Interviewer: What is the target, and where does the binder sit?

Designer: It is a DUF433 domain-containing protein from Halobacteria, possibly just one domain of it. The binder, a nanobody, covers helices and loops that mix hydrophobic, acidic and basic side chains. All structures and binding outcomes here are computed, not measured.

Interviewer: The target sequence is: MTEIVSTEGVLGGQPRIADRRISVVQIVEWIHEEGMEPETVAAEFDLDLSSIYRALAYYYENVEELSDYREQRETRRRESRSEQPTPETVERL

The starting nanobody is: EVQLLESGGGEVQPGGSLRLSCAASGFTFSDAIMSWYRQAPGKQREWVSVINTDGSASYAESVKGRFTISRDNAKNTLYLQMSSLRAEDTAVYYCAKFDFSDDLDDTYWGQGTLVTVKP

Backbone model:
Amino acid sequence: MTEIVSTEGVLGGQPRIADRRISVVQIVEWIHEEGMEPETVAAEFDLDLSSIYRALAYYYENVEELSDYREQRETRRRESRSEQPTPETVERL
Amino acid sequence: EVQLLESGGGEVQPGGSLRLSCAASGFTFSDAIMSWYRQAPGKQREWVSVINTDGSASYAESVKGRFTISRDNAKNTLYLQMSSLRAEDTAVYYCAKFDFSDDLDDTYWGQGTLVTVKP
């Protein structure tokens, strides 16, 4: 029930928490880049703590597979960021 | 479509207080997990606080005890009460919505509101 799965047509086939639309990459970003603790993610996004640690383990065992997804997400964020106000953009306006 | 509009930013002295607001529309606010993020010049955007649909809330260690997130589901509004402000709190603050029903990126961002804590 807390397995990591990939399904055609769900989040582009990305590894994710079973029964949720929350990808392994999303969990890694919350914890490693945005600074949330695993307990915070579990409590506020209604996930089992074991599922979060399983996702982290999956990520570290499959870094090459997931690196393409992380780069695609970062590229979309750069493009979205250029269309939305940023600290630099807001300060110059 | 989802719209998030932050307000309440401005200049304050160290130790001061501000209350940020985020007016939300285009979705069922009471069903959404809401959060605040901030980005200082030259830094990566960082998480500040998150509030679940039942009002359960968590905070980044750097703001714990000084900031309070809250929501008013009747007004579709998210709040961040900031107190004991420090120079390092200077940043653009963003309201964010998380929606697990989309097939794409599931975080929506507001335009941001600037908070400047004068040294």

How do they meet?

Designer: Numbering runs sequentially along each chain, without an antibody scheme. The binder's CDR1 and CDR2 loops face target Glu44 and Phe45. CDR3 also touches Phe45 and reaches target Trp30, Arg21 and Arg73, while the framework meets target Glu34. Each mutant is compared with its parent, the best design so far.

Interviewer: How does a binder with Ser58 to Asp and Ser101 to Asn fare against the target?

Designer: It is predicted to fare far worse. In the parent, Ser58 lies against target Thr40 and hydrogen-bonds to Glu44, while Ser101 only grazes target Arg21. The mutant has no reliable placement. Repulsion between Asp58 and target Glu44 is plausible, but the two substitutions aren't separated.

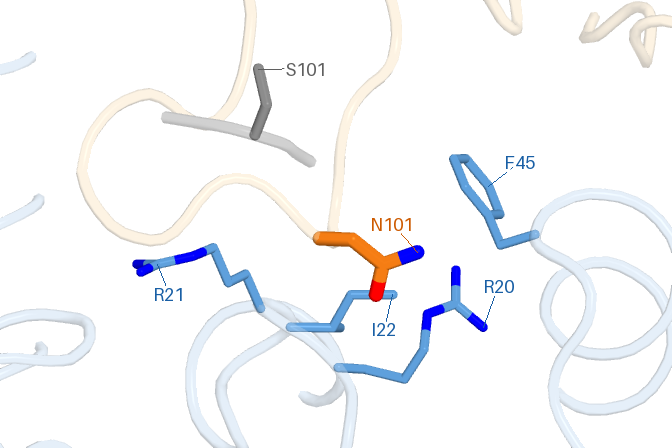
Ser101 to Asn, overlaid on the parent's pose, with the old side chain gray, the new one orange and target residues, including Arg21 and Ile22, blue. The close-ups each come from a single predicted structure, whose polar contacts are dashed; some don't hold up in repeat predictions, and the text doesn't count them.

Interviewer: Is binding better after Phe98 to Val, or not?

Designer: No, it's predicted to be far worse. Phe98, in CDR3, rests against target Trp30 and Phe45, and with valine no convincing complex forms. A short, branched side chain probably can't fill the ring's space.

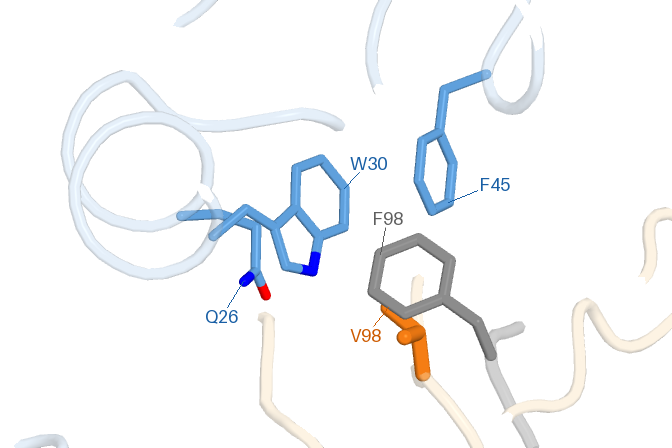
Phe98 to Val, with target Gln26, Trp30 and Phe45.

Interviewer: Does Phe98 to His reduce affinity?

Designer: No, predicted affinity increases, and this mutant becomes the parent. His98 keeps the contact with target Phe45 but drops Trp30, so contacts alone don't explain the gain. Taken with valine, it suggests that a flat ring suits this spot, and a smaller, more polar one suits it better.

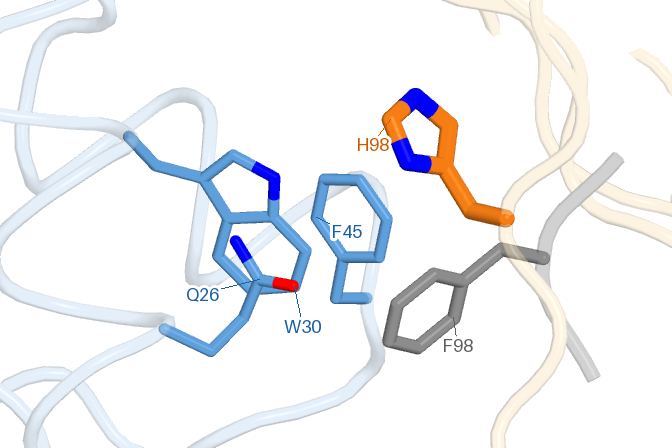
Phe98 to His, with target Gln26, Trp30 and Phe45.

Interviewer: How does Asp103 to Tyr compare with that new parent?

Designer: About equally in the prediction, so Asp103 stays. This CDR3 aspartate makes a salt bridge with target Arg21 and a hydrogen bond to the backbone of target Leu11. Tyrosine merely brushes Leu11 and Gly12, so those polar bonds appear dispensable, perhaps because water competes for them.

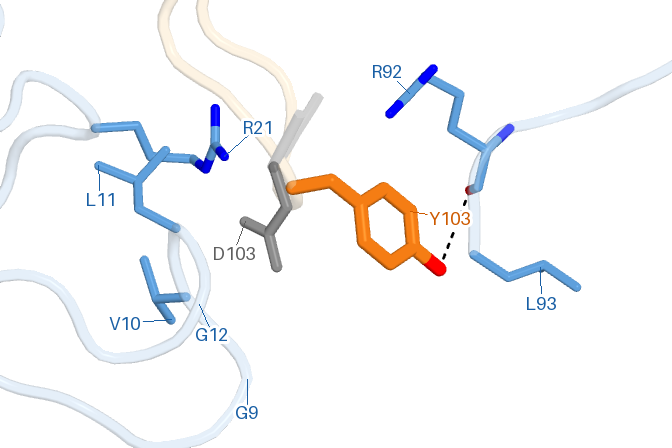
Asp103 to Tyr, with target Leu11, Gly12 and Arg21.

Interviewer: Is binding better after Ile33 to Val?

Designer: No, modelled binding is far worse. Ile33, in CDR1, sits against target Phe45, and the mutant can't be placed with confidence. Valine is only one carbon smaller, which suggests that the fit depends on isoleucine's full reach.

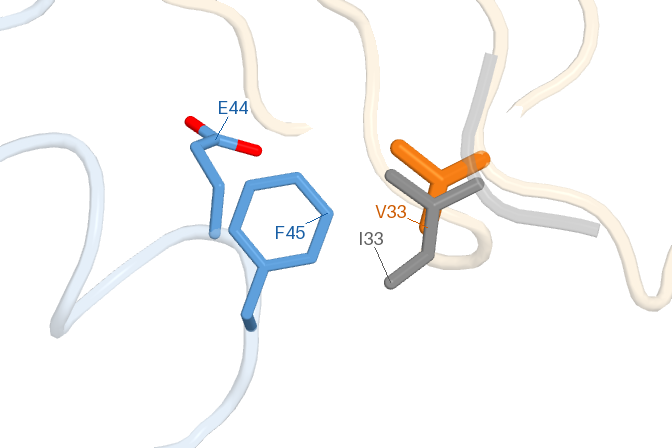
Ile33 to Val, with target Glu44 and Phe45.

Interviewer: Does Leu104 to Tyr lower affinity?

Designer: No, computed affinity rises, and Tyr104 joins His98 in the parent. Leucine at this CDR3 position touches target Arg76; tyrosine keeps that and adds Leu11 and Gly12. Nearby, binder Asp102 and Asp103 gain backbone hydrogen bonds to target Arg21 and Leu11, respectively. The larger ring may help seat the loop.

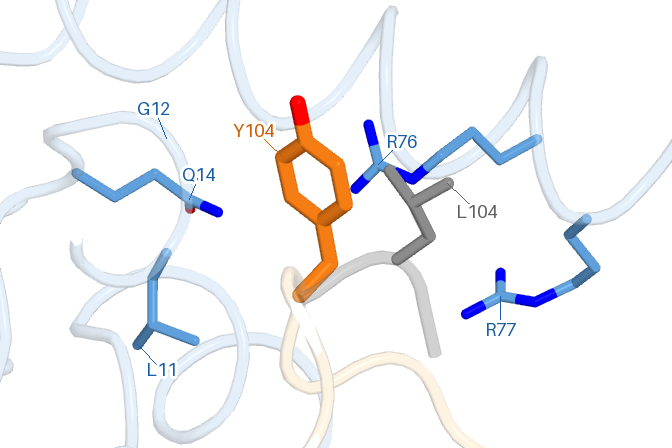
Leu104 to Tyr, with target Leu11, Gly12 and Arg76.

Interviewer: How does the Asp105 to Ile mutant fare?

Designer: Far worse, by prediction. Asp105, in CDR3, nestles among target Leu11, Ser23 and Gln26. It hydrogen-bonds to Ser23's side chain and backbone, and holds target Arg73 through a salt bridge and a backbone hydrogen bond. Isoleucine's side chain can make no such bonds, which may be why no dependable binding arrangement emerges.

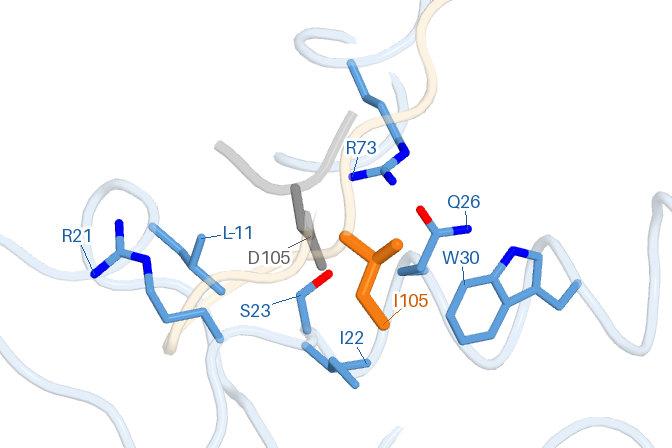
Asp105 to Ile, overlaid on the parent's pose, with target Leu11, Ser23, Gln26 and Arg73.

Interviewer: Is binding better after Asp102 to Trp, or not?

Designer: No, it's expected to be worse. The backbone hydrogen bond to target Arg21 disappears, and tryptophan only skims Arg21 and Leu11. Binder Tyr104 also loses target Leu11, although binder Asp106 gains a salt bridge with target Arg77. The bulky ring seems to disturb CDR3 without finding a surface of its own.

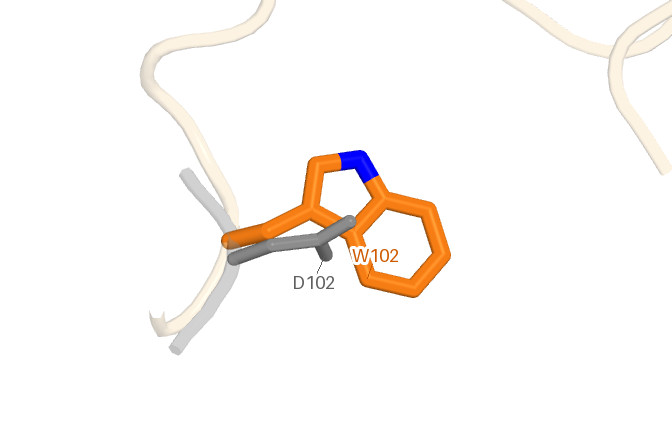
Asp102 to Trp, with no target residue near enough to be drawn.

Interviewer: Does Phe100 to Gln reduce affinity?

Designer: Yes, predicted affinity decreases. Phe100, in CDR3, lies against target Ile22, Trp30 and Phe45, whereas glutamine hardly reaches Arg21 and Ile22. A flexible, polar amide is probably poor cover for that hydrophobic patch.

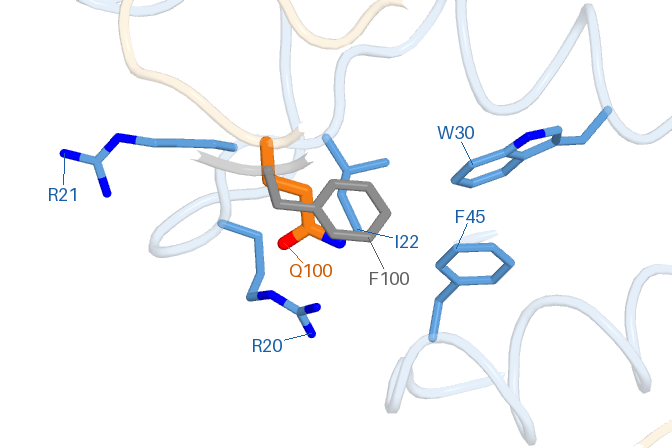
Phe100 to Gln, with target Arg21, Ile22, Trp30 and Phe45.

Interviewer: How does Ser56 to Gly with Asp106 to Asn compare with the parent?

Designer: It is computed to fare worse. Glycine removes a CDR2 hydrogen bond to target Glu44, and neutral asparagine gives up CDR3 salt bridges with target Arg73 and Arg76. Binder Asn52 trades its bonds to target Asp46 and the Glu44 backbone for one to the Glu44 side chain. Binder Tyr104 loses target Leu11, while Phe100 picks up target Arg21. Either substitution could be responsible.

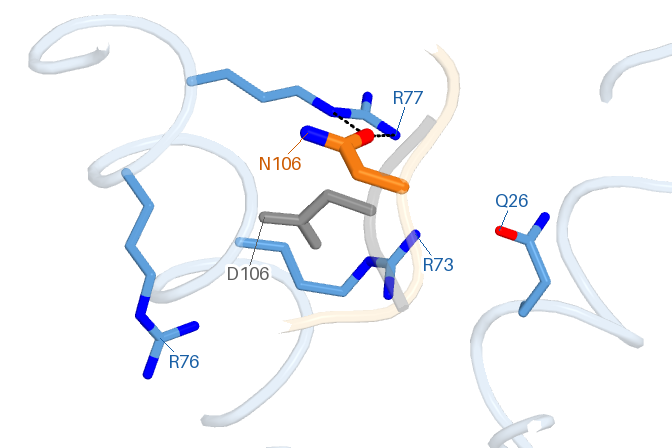
Asp106 to Asn, with target Gln26, Arg73, Arg76 and Arg77.

Interviewer: Is binding better after Ile33 to Leu with Thr107 to Ala?

Designer: No, the prediction is far worse, with no trustworthy complex. The parent's Ile33 presses on target Phe45, while Thr107, in CDR3, has only glancing contact with target Gln26 and Arg73. Given the valine result, I suspect the altered shape at position 33, but alanine's part can't be excluded.

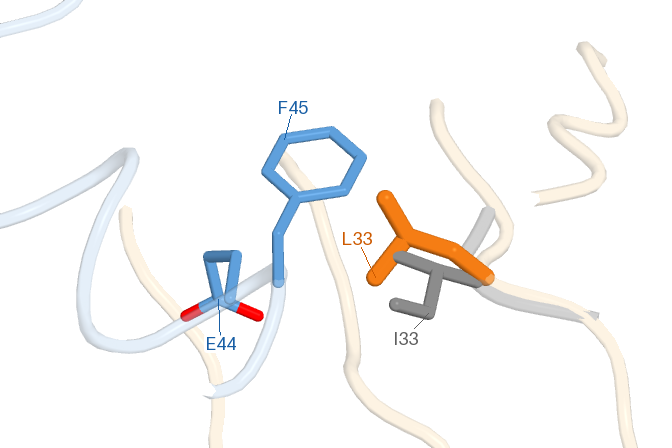
Ile33 to Leu, with target Glu44 and Phe45.

Interviewer: Does Asn52 to Arg cost affinity?

Designer: Yes, modelled affinity falls sharply. Asn52, in CDR2, lies against target Glu44 and hydrogen-bonds to its backbone and to Asp46. The mutant finds no clear position on the target. Although arginine's charge complements these acids, it is probably too long to replace such close bonds.

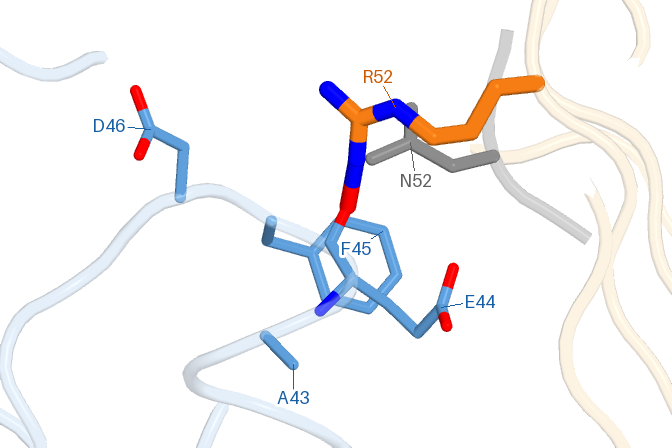
Asn52 to Arg, with target Ala43, Glu44, Phe45 and Asp46.

Interviewer: How does Ser35 to Leu with Asp99 to Ile fare?

Designer: It is predicted to fare far better, and both substitutions enter the parent. Ser35, in CDR1, has no consistent target contact, but leucine reaches target Phe45. The binder shifts: His98 leaves target Phe45 for Ile22 and Gln26, and Phe100 leaves target Ile22 and Trp30 for Arg21. Extra hydrophobic packing on Phe45 is a plausible cause. However, position 99, which makes no lasting contact before or after, might reshape CDR3, so neither substitution gets the credit alone.

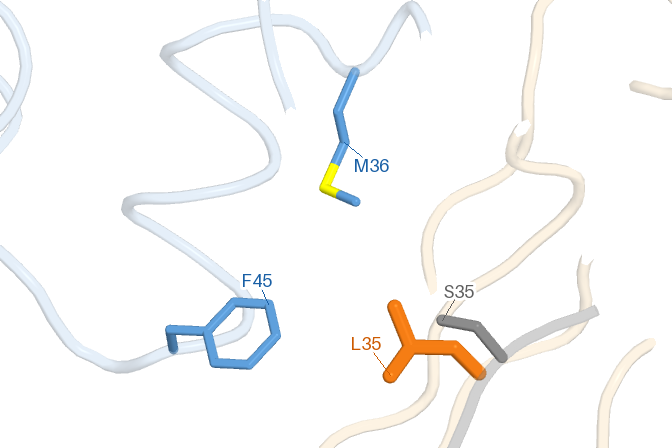
Ser35 to Leu, with target Met36 and Phe45.

Interviewer: In that parent, is binding better after Asp105 to Val?

Designer: No, computed binding is far worse. Valine keeps the backbone hydrogen bond to target Arg73 and touches Gln26, but loses Leu11 and the bonds to Ser23. The binder moves, with His98 losing target Ile22 and Gln26, and Phe100 losing target Arg21. As with isoleucine, the likely problem is a hydrophobic group where target Ser23 needs a polar partner.

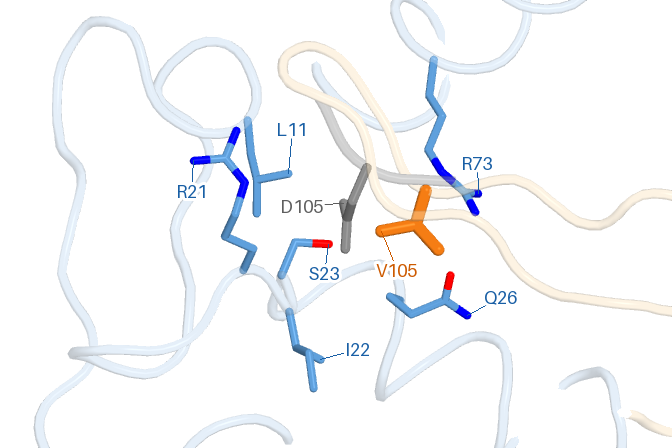
Asp105 to Val, with target Leu11, Ser23, Gln26 and Arg73.

Interviewer: Does Ser58 to Thr reduce affinity?

Designer: No, predicted affinity holds about steady, and the parent keeps serine. Both side chains lie against target Thr40 and Glu44 and hydrogen-bond to Glu44. The hydroxyl seems to be what matters, with room for an extra methyl group.

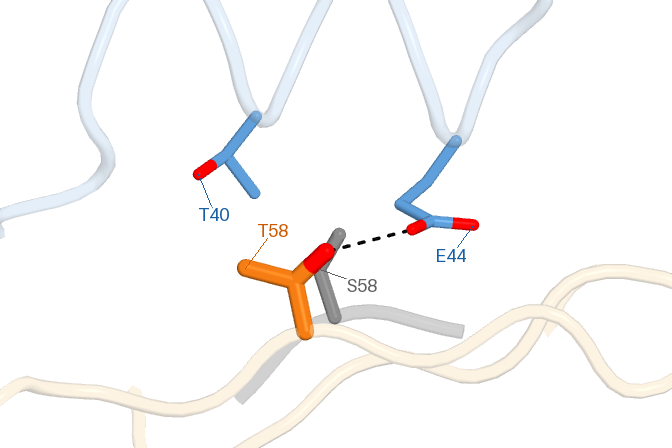
Ser58 to Thr, with target Thr40 and Glu44.

Interviewer: How does Ser58 to Asp with Thr107 to His compare?

Designer: Far worse in the prediction. Asp58 still touches target Thr40, but replaces the hydrogen bond to Glu44 with a negative charge beside that acid. His107 packs against and hydrogen-bonds to target Trp30, which threonine only brushes. CDR3 gains some other contacts, yet binder Val50, Asn52 and His98 lose target Phe45, Asp46 and Ile22, respectively. Both mutants carrying Asp58 fare badly, which points to repulsion, though neither isolates it.

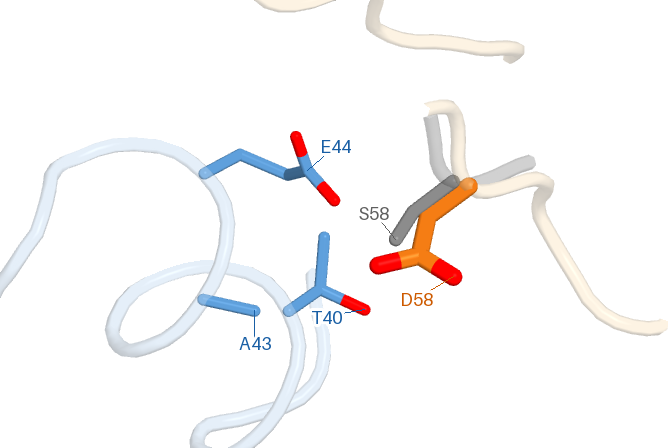
Ser58 to Asp, with target Thr40, Ala43 and Glu44.

Interviewer: Which design ranks best overall?

Designer: The one combining Ser35 to Leu, Phe98 to His, Asp99 to Ile and Leu104 to Tyr. It is predicted to bind far better than the start, with a confidently modelled interface. Its sequence is: EVQLLESGGGEVQPGGSLRLSCAASGFTFSDAIMLWYRQAPGKQREWVSVINTDGSASYAESVKGRFTISRDNAKNTLYLQMSSLRAEDTAVYYCAKHIFSDDYDDTYWGQGTLVTVKP

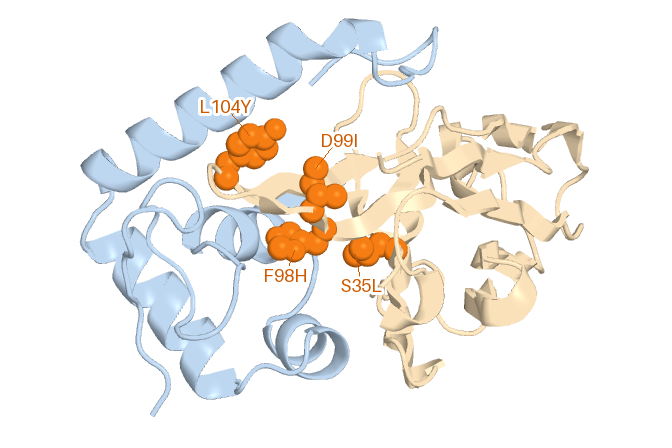
The whole final complex, with the target pale blue, the binder pale orange and side chains that differ from the start as orange spheres.

Interviewer: What does this target want from a binder?

Designer: The predictions favor closely fitted hydrophobic side chains around target Phe45, supplied by binder Ile33, Val50 and Leu35, the last assessed only alongside Ile99. They favor rings in CDR3: His98, which ends up against target Ile22, Gln26 and Trp30, Phe100 beside target Arg21, and Tyr104 on target Arg76.

They also favor small, neutral hydrogen-bonding side chains facing target Glu44 and Asp46, namely binder Asn52, serine or threonine at 58, and possibly Ser56. Binder Asp105 suits target Ser23, and Asp106 may help by pairing with target arginines. Position 103 appears more forgiving.

On the binder, the predictions argue against valine at 33 or 98, arginine at 52, glutamine at 100, tryptophan at 102, branched hydrophobic side chains at 105 and, probably, a negative charge at 58.